Designing a nanobody against a DUF3253 domain-containing protein

The target is a DUF3253 domain-containing protein from Didymodactylos carnosus.

Target sequence: MSIVRIDSIAIRDSLLKFGEKRGLTKTFCPSEVARQLYGEKDEGWRELMQPVRDEAKKLINENLLVCIQQGQITDIEKARGPIRLQIKK

Starting nanobody, numbered sequentially along the chain: EVQLQASGGGLVQAGGSLRLSCAASGSIATFLVMAWYRQSPGKERELVAKSSSRGITYADSVKGRFTISNDAAKNTVDLQMNSLKPEDTAVYYCNALIGTIVGGGLVYDLVWGQGTQVTVSS

Predicted structure:
């Protein structure tokens, strides 16, 4: 049995840190946040993907991130399949 | 602290049925994602069934035979397994993403339960 506990503030902070590290010209994948917070010892990081997307949505609504799919800004609520995130100034 | 307890495994003849249950213990908890995985000797752990607000997913090998369901009265996630085959023999694990409110903030717990053995004899 194992437990990994992650609060929403830690998710938010990690999203912002990845965005800042990549800057205004590069993107990052939400899975990088999930893997950083959970680790990679098993597939449990996959279950964090929805919480990470939920926090990313909040940051997008605050004009701190944008959702990018196939090189274009897209609505994170409507995007299907893999997305990328990017910090917004 | 949240813990998951899986139960309901056992020995059953081919064609039979079993019902597995996964119960959460702890404070106020909401199941955000609930899943059953299984692992046979020499094989990788595979998803059997997953339930979340986005719907239910089943492995192709169990579609039509297994049903994942939530029992709110018991606070459990169950896996009803019908028409069991010897190939279903495995250790079954429940996994959950659980949301709780701690000090006014949302906290996610990613929890694996202990396995329960299911053995299907021919």
């Amino acid at each position: 049995m194992s437990i990994v506990r992650i609060d929403s503030i830690a998710i938010r902070d990690s999203l912002l840190k990845f965005g800042e590290k990549r800057g205004l010209t590069k993107t990052f994948c939400p899975s990088e946040v999930a893997r950083q917070l959970y680790g990679e010892k098993d597939e449990g990081w996959r279950e964090l993907m929805q919480p990470v997307r939920d926090e990313a949505k909040k940051l997008i609504n605050e004009n701190l991130l944008v959702c990018i799919q196939q090189g274009q800004i897209t609505d994170i609520e409507k995007a299907r399949g893999p997305i990328r995130l990017q910090i917004k100034k | 602290e949240v813990q998951l307890q899986a139960s309901g495994g056992g020995l059953v003849q081919a064609g039979g049925s079993l019902r597995l249950s996964c119960a959460a213990s702890g404070s106020i908890a909401t199941f955000l994602v609930m899943a059953w995985y299984r692992q046979s000797p020499g094989k990788e752990r595979e998803l059997v069934a997953k339930s979340s607000s986005r719907g239910i997913t089943y492995a192709d090998s169990v579609k039509g035979r297994f049903t994942i369901s939530n029992d709110a009265a018991k606070n459990t996630v169950d896996l009803q397994m019908n028409s069991l085959k010897p190939e279903d023999t495995a250790v079954y694990y429940c996994n959950a993403l659980i949301g709780t409110i701690v000090g006014g903030g949302l906290v996610y717990d990613l929890v694996w339960g202990q396995g329960t053995q299911v053995t299907v004899s021919s």

All structures and binding outcomes here are computational predictions, and none has been measured.

The first design makes two replacements in the binder's CDR3 loop, Leu106→Lys and Val107→Met, and predicted affinity stays about the same. Leu106 forms a backbone hydrogen bond with target Ser8, whereas lysine only grazes target Asp7 and Ser8. Methionine lies against target Arg5 and Asp7, as valine does. The starting nanobody remains the incumbent, the best design so far, on which each new design is built and against which it is judged.

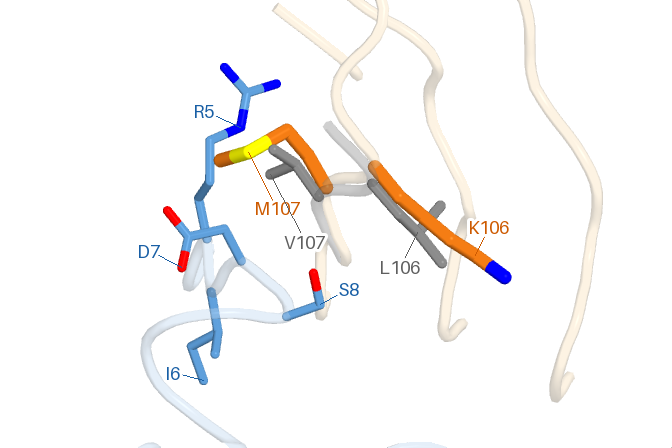
Leu106→Lys and Val107→Met beside target Arg5, Ile6, Asp7 and Ser8, with old side chains gray, new ones orange and target residues blue. In every panel, a dashed line is a polar contact in that particular model; the text goes by what most predictions agree on, which may be fewer bonds.

Asp109→Ser, also in CDR3, leaves predicted affinity level. Aspartate forms a salt bridge with target Arg5, while the uncharged serine rests against target Ile3. The pose shifts, and binder Lys50 changes its salt-bridge partner from target Glu47 to Asp42. The new contacts may offset those lost.

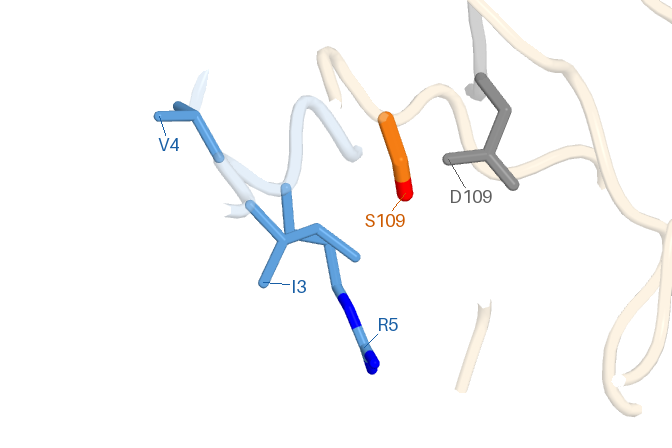
Asp109→Ser with target Ile3, Val4 and Arg5.

With Leu97→Arg in CDR3, predicted affinity hardly moves. Leucine makes a nonpolar contact with target Pro51, in a helix. The arginine variant adopts a different pose, in which the new side chain hydrogen bonds to the backbone of target Ile3 and Val4 and touches Ile6. A single replacement can thus rearrange a modelled complex without improving it.

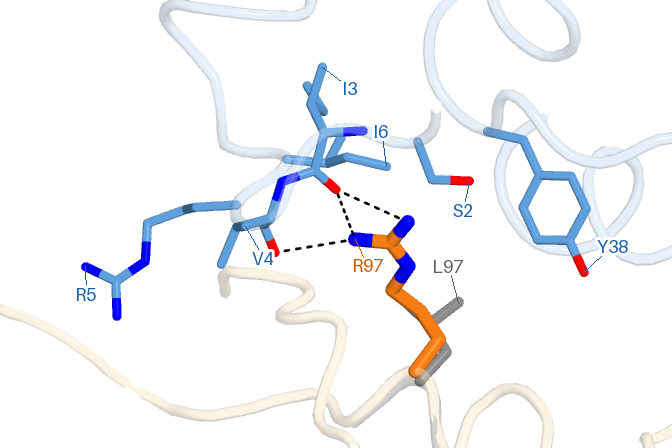
Leu97→Arg with target Ser2 through Ile6 and Tyr38, the old binder superimposed on the new pose.

The next design carries Arg54→Tyr in CDR2, and predicted affinity is essentially unchanged. Arginine's hydrogen bond to target Gln50 gives way to an aromatic side chain lying against target Gln50 and Arg53. Binder Ser53 takes up hydrogen bonding to Gln50, and binder Tyr108 gains a hydrogen bond to target Glu55. The exchange appears to be an even one.

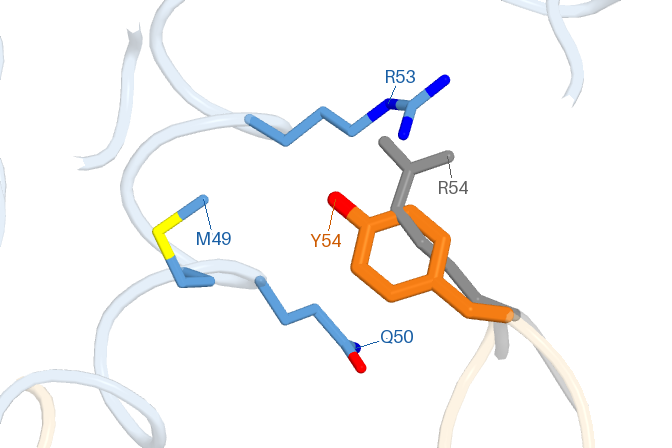
Arg54→Tyr near target Met49, Gln50 and Arg53, with the old binder overlaid on the new pose.

Tyr108→Lys in CDR3 neither raises nor lowers predicted affinity appreciably. Tyrosine touches target Ser8, Ile11 and Pro51. In a shifted pose, lysine lies along target Leu48 and Pro51 and hydrogen bonds to the backbone of Glu47. Both residues keep a backbone hydrogen bond with target Ile6, which needs no particular side chain and may explain the tolerance.

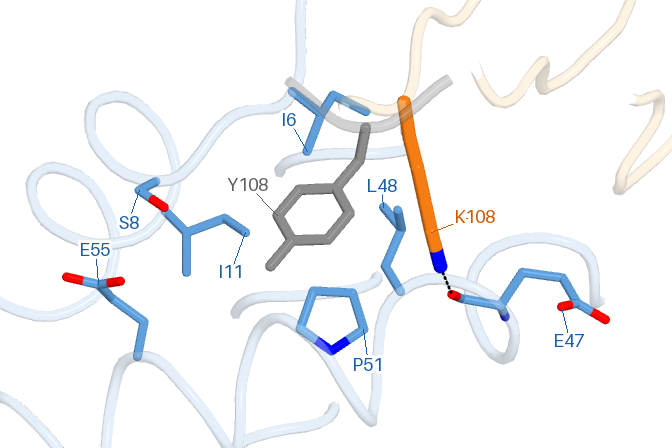
Tyr108→Lys among target Ile6, Ser8, Ile11, Glu47, Leu48, Pro51 and Glu55.

Gly99→Lys and Val102→Ile enter CDR3 together, and predicted affinity rises. Position 99 has no persistent target contact before or after, and Ile102 only brushes target Arg5. The larger changes lie elsewhere: as the pose shifts, binder Leu32 and Val33 meet target Glu47, and binder Tyr37 hydrogen bonds to target Asp42. Meanwhile, binder Lys50, Leu97 and Leu106 lose their respective links to target Glu47, Pro51 and Ser8. The pair may act indirectly through the shape of the loop, though neither can be credited alone. Both are carried forward in the new incumbent.

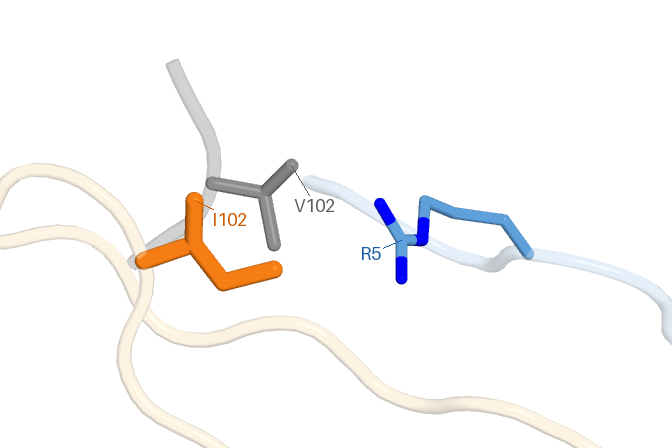
Val102→Ile with target Arg5.

After Val107→Ile, predicted affinity holds steady. In this incumbent, valine touches target Arg5, and the slightly longer isoleucine also reaches target Asp7. Extra hydrocarbon beside a charged residue seems to offer little, and valine stays.

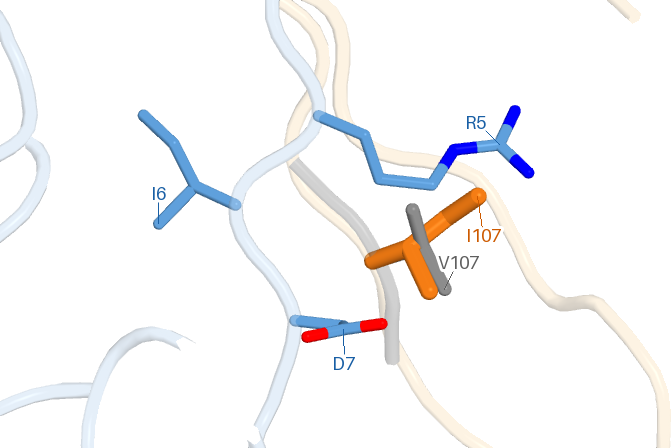
Val107→Ile alongside target Arg5, Ile6 and Asp7.

Tyr108→Phe makes no real difference to predicted affinity. Phenylalanine keeps the backbone hydrogen bond with target Ile6 and still sits against target Leu48 and Pro51, although packing against Ile6 is lost. These neighbors are nonpolar, which probably explains why the tyrosine hydroxyl is dispensable here.

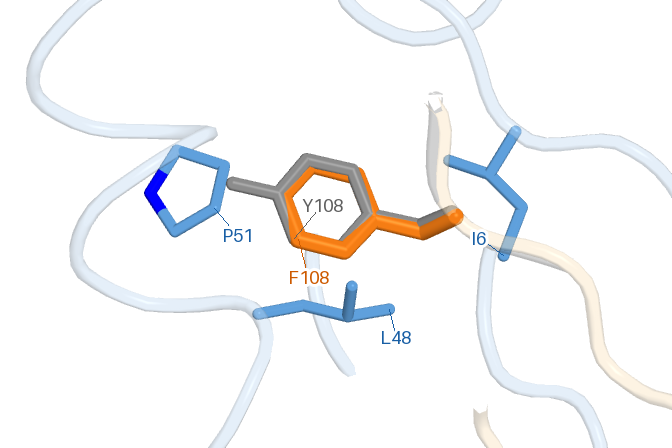
Tyr108→Phe with target Ile6, Leu48 and Pro51.

With Val33→Ile in CDR1, predicted affinity rises. Valine contacts target Gly44 and Glu47, and isoleucine keeps both while extending to target Tyr38. The added carbon plausibly fills space beside that aromatic residue. Elsewhere, binder Glu44 gains a salt bridge with target Lys41 and binder Leu97 meets target Glu47, while hydrogen bonds from binder Ser53 to target Glu47 and from binder Trp112 to target Glu40 disappear. Ile33 joins Lys99 and Ile102 in the incumbent.

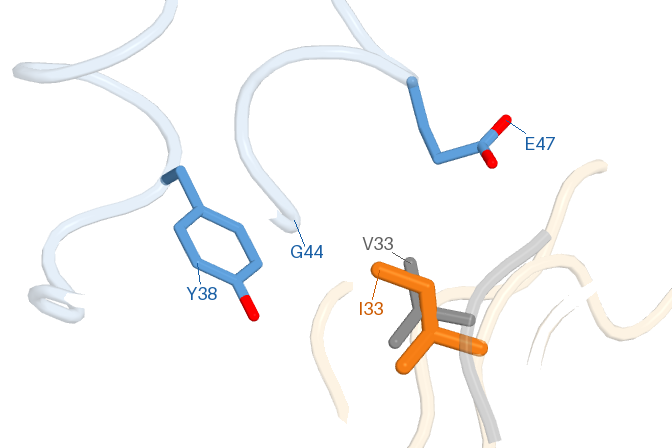
Val33→Ile beside target Tyr38, Gly44 and Glu47.

When Arg54→Gly is combined with Tyr108→Phe, predicted affinity falls. In the incumbent, Arg54 lies against target Arg46 and forms a salt bridge with target Glu47, and glycine supplies neither contact. Salt bridges from binder Glu44 to target Lys41 and from binder Arg45 to target Glu40 also go. Phe108 preserves tyrosine's contacts and is neutral by itself in the previous incumbent, so removing the arginine is the likelier cause. Neither replacement is kept.

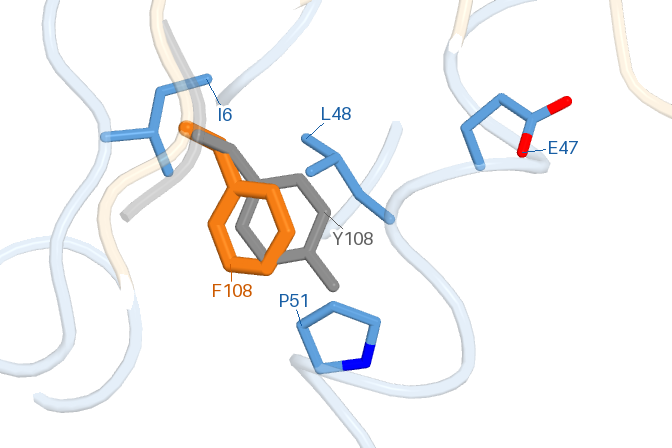
Tyr108→Phe with target Ile6, Glu47, Leu48 and Pro51.

Val107→Leu lowers predicted affinity. Leucine retains valine's contact with target Arg5 and adds target Asp7, but isoleucine does the same without penalty, so the contacts do not explain the fall. Shape may matter: valine and isoleucine branch next to the backbone and methionine is flexible, whereas leucine's more distant branch may fit less easily.

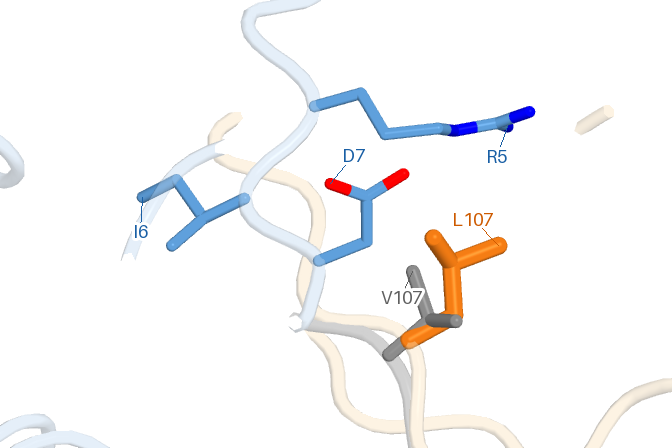
Val107→Leu alongside target Arg5, Ile6 and Asp7.

The design with Thr100→Ser in CDR3 roughly matches the incumbent in predicted affinity. Neither side chain has a lasting contact with the target, so removing threonine's methyl group appears to cost nothing and gain nothing.

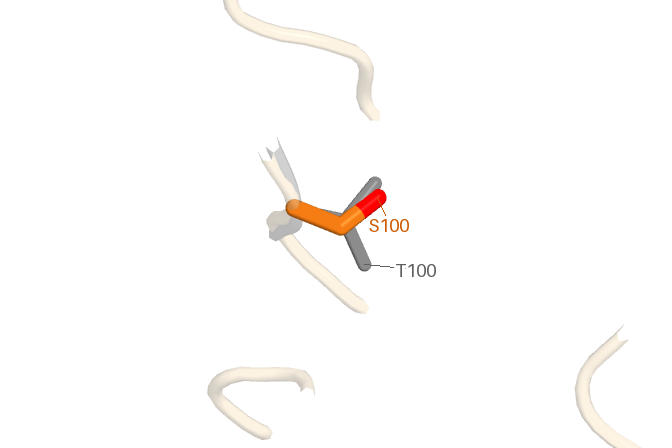
Thr100→Ser, with no target residue near enough to be drawn.

Val107→Ile is tried again, now in the presence of binder Ile33, and predicted affinity remains level. This time isoleucine simply reproduces valine's contact with target Arg5. The two similarly branched residues look interchangeable here, and the incumbent stands.

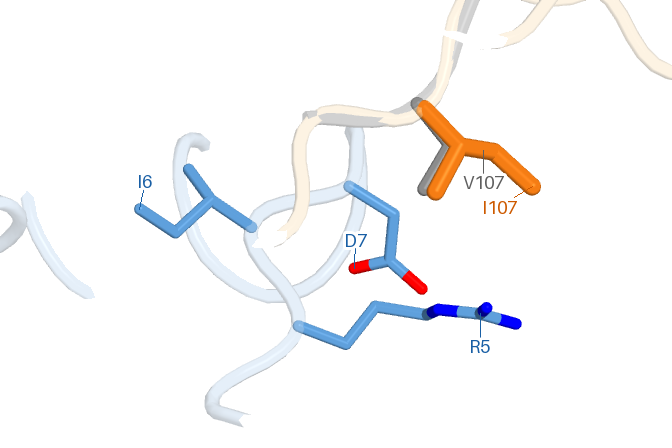
Val107→Ile next to target Arg5, Ile6 and Asp7.

Ile98→Thr in CDR3 brings a rise in predicted affinity. Neither residue engages the target consistently, and binder Gln114 loses its contact with target Met1, so the contacts leave the gain unexplained. A smaller, more polar side chain might suit the loop's own conformation or its exposure to water. Thr98 is carried forward with Ile33, Lys99 and Ile102.

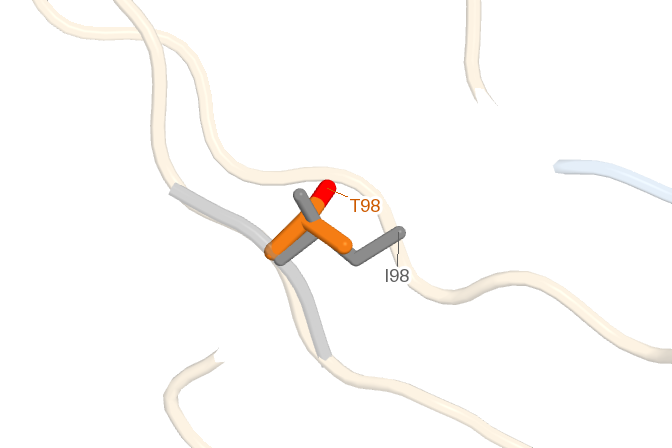
Ile98→Thr, with no target residue within drawing range.

Leu106→Lys, this time alone, leaves predicted affinity about where it is. Leucine only skims target Asp7, and lysine makes no stable contact, so its positive charge yields no salt bridge. Binder Val107 loses touch with target Asp7, while binder Tyr108 and Gln114 regain packing against target Ile6 and Met1, respectively. The side chain at 106 seems to contribute little.

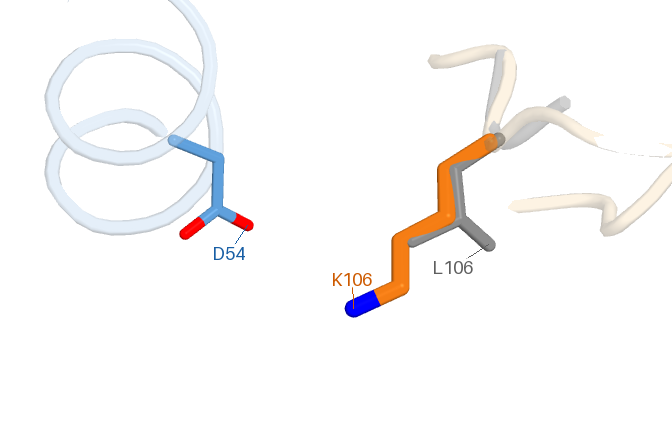
Leu106→Lys with target Asp54.

The next design pairs Leu110→Phe with Val111→Leu in CDR3, and predicted affinity falls sharply. Locally, little seems amiss. Phe110 keeps the backbone hydrogen bond with target Val4 and the contact with target Tyr38, adding Glu40, and Leu111 still touches target Ile3. However, binder Arg54 loses its salt bridge with target Glu47, and binder Val107 parts from target Asp7. Added bulk may disturb the fit of the wider interface, but the two replacements cannot be judged separately. Both are dropped.

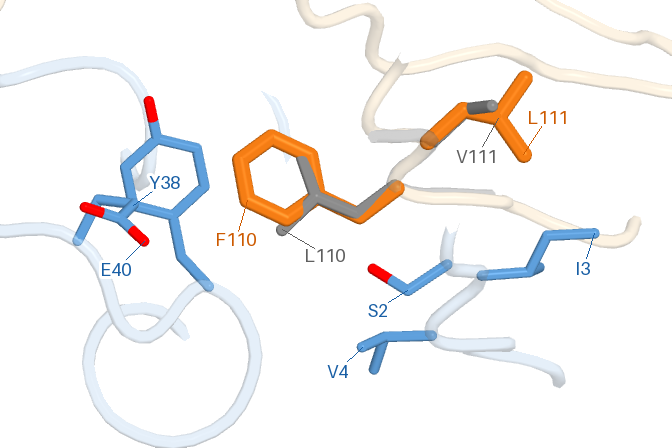
Leu110→Phe and Val111→Leu among target Ser2, Ile3, Val4, Tyr38 and Glu40.

Leu32→Trp in CDR1, together with Val107→Ile, produces a large fall in predicted affinity. Leu32 makes only slight contact with target Glu47, whereas tryptophan lies across target Gln50, Pro51 and Asp54. The pose shifts, binder Ile33 leaves target Gly44 and Glu47 for Gln50, and binder Tyr37 trades its hydrogen bond to target Tyr38 for one to Glu47. Ile107 keeps valine's contacts and is neutral in earlier designs, which points to the bulky tryptophan as the probable cause. The incumbent is retained.

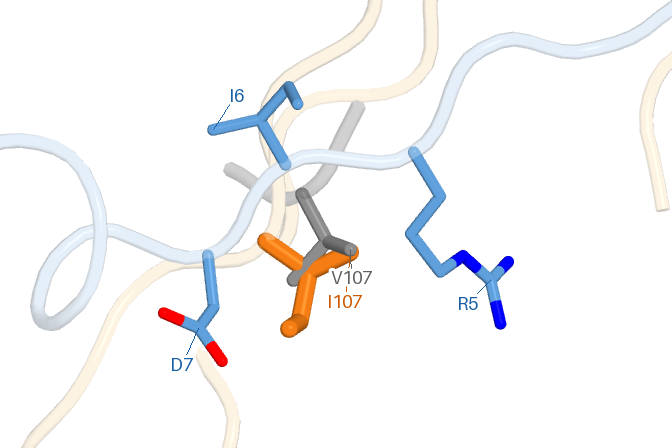
Val107→Ile with target Arg5, Ile6 and Asp7.

With Ser52→Asn in CDR2, predicted affinity falls steeply. Serine lightly touches target Glu47, and the larger asparagine finds no steady partner. The pose moves: binder Ile33 loses target Gly44, and binder Tyr37 loses target Tyr38 and Glu40. Binder Tyr37 and Lys50 gain polar contacts with target Glu47, but binder Glu44 comes close to the like charge of target Glu43. Disrupted packing and charge repulsion may outweigh the new bonds, and the replacement is not kept.

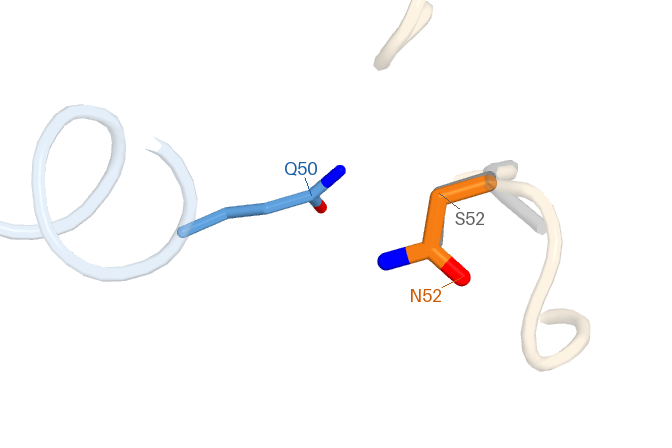
Ser52→Asn near target Gln50, with the old binder superimposed on the new pose.

The best design overall carries Val33→Ile, Ile98→Thr, Gly99→Lys and Val102→Ile, and its predicted affinity is far above that of the starting nanobody. Its interface is modelled with confidence.

Final sequence: EVQLQASGGGLVQAGGSLRLSCAASGSIATFLIMAWYRQSPGKERELVAKSSSRGITYADSVKGRFTISNDAAKNTVDLQMNSLKPEDTAVYYCNALTKTIIGGGLVYDLVWGQGTQVTVSS

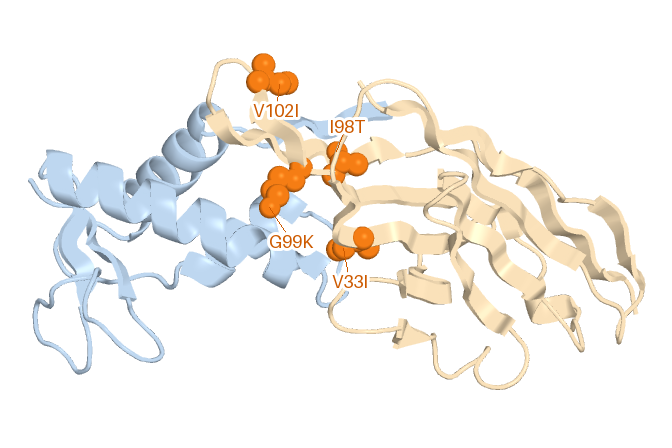
The whole final complex, with the target pale blue, the binder pale orange and the side chains that differ from the start shown as orange spheres.

Against this target, the predictions favor a binder that pairs its backbone with the target's N-terminal strand. Binder Tyr108, Leu110 and Trp112 hydrogen bond in this way to target Ile6, Val4 and Ser2, respectively. Between them, binder Val107, Asp109 and Val111 cover target Ile3, Arg5 and Asp7. Valine or isoleucine suits position 107. Position 108 accepts tyrosine or phenylalanine against target Leu48 and Pro51, and in the starting nanobody Lys108 and Ser109 are each tolerated too. Leucine at 110 with valine at 111 is the preferred combination of those tried.

The predictions also favor close packing and complementary charge along the target's stretch from Tyr38 to Leu48. Isoleucine does better than valine at binder position 33, beside target Gly44 and Glu47, and binder Leu97 adds packing against target Glu47 and Leu48. Binder Tyr37 hydrogen bonds to target Tyr38 and Asp42. The binder's positive Arg45, Lys50 and Arg54 pair with target Glu40, Asp42 and Glu47, while its Glu44 pairs with target Lys41. In CDR3, Thr98 and the combination of Lys99 and Ile102 are favored despite little direct contact.

The binder changes that the predictions advise against are leucine at 107, asparagine at 52 and the bulkier pair of Phe110 and Leu111. Glycine at 54 and tryptophan at 32 are probably best avoided as well, although each is tested only alongside another replacement.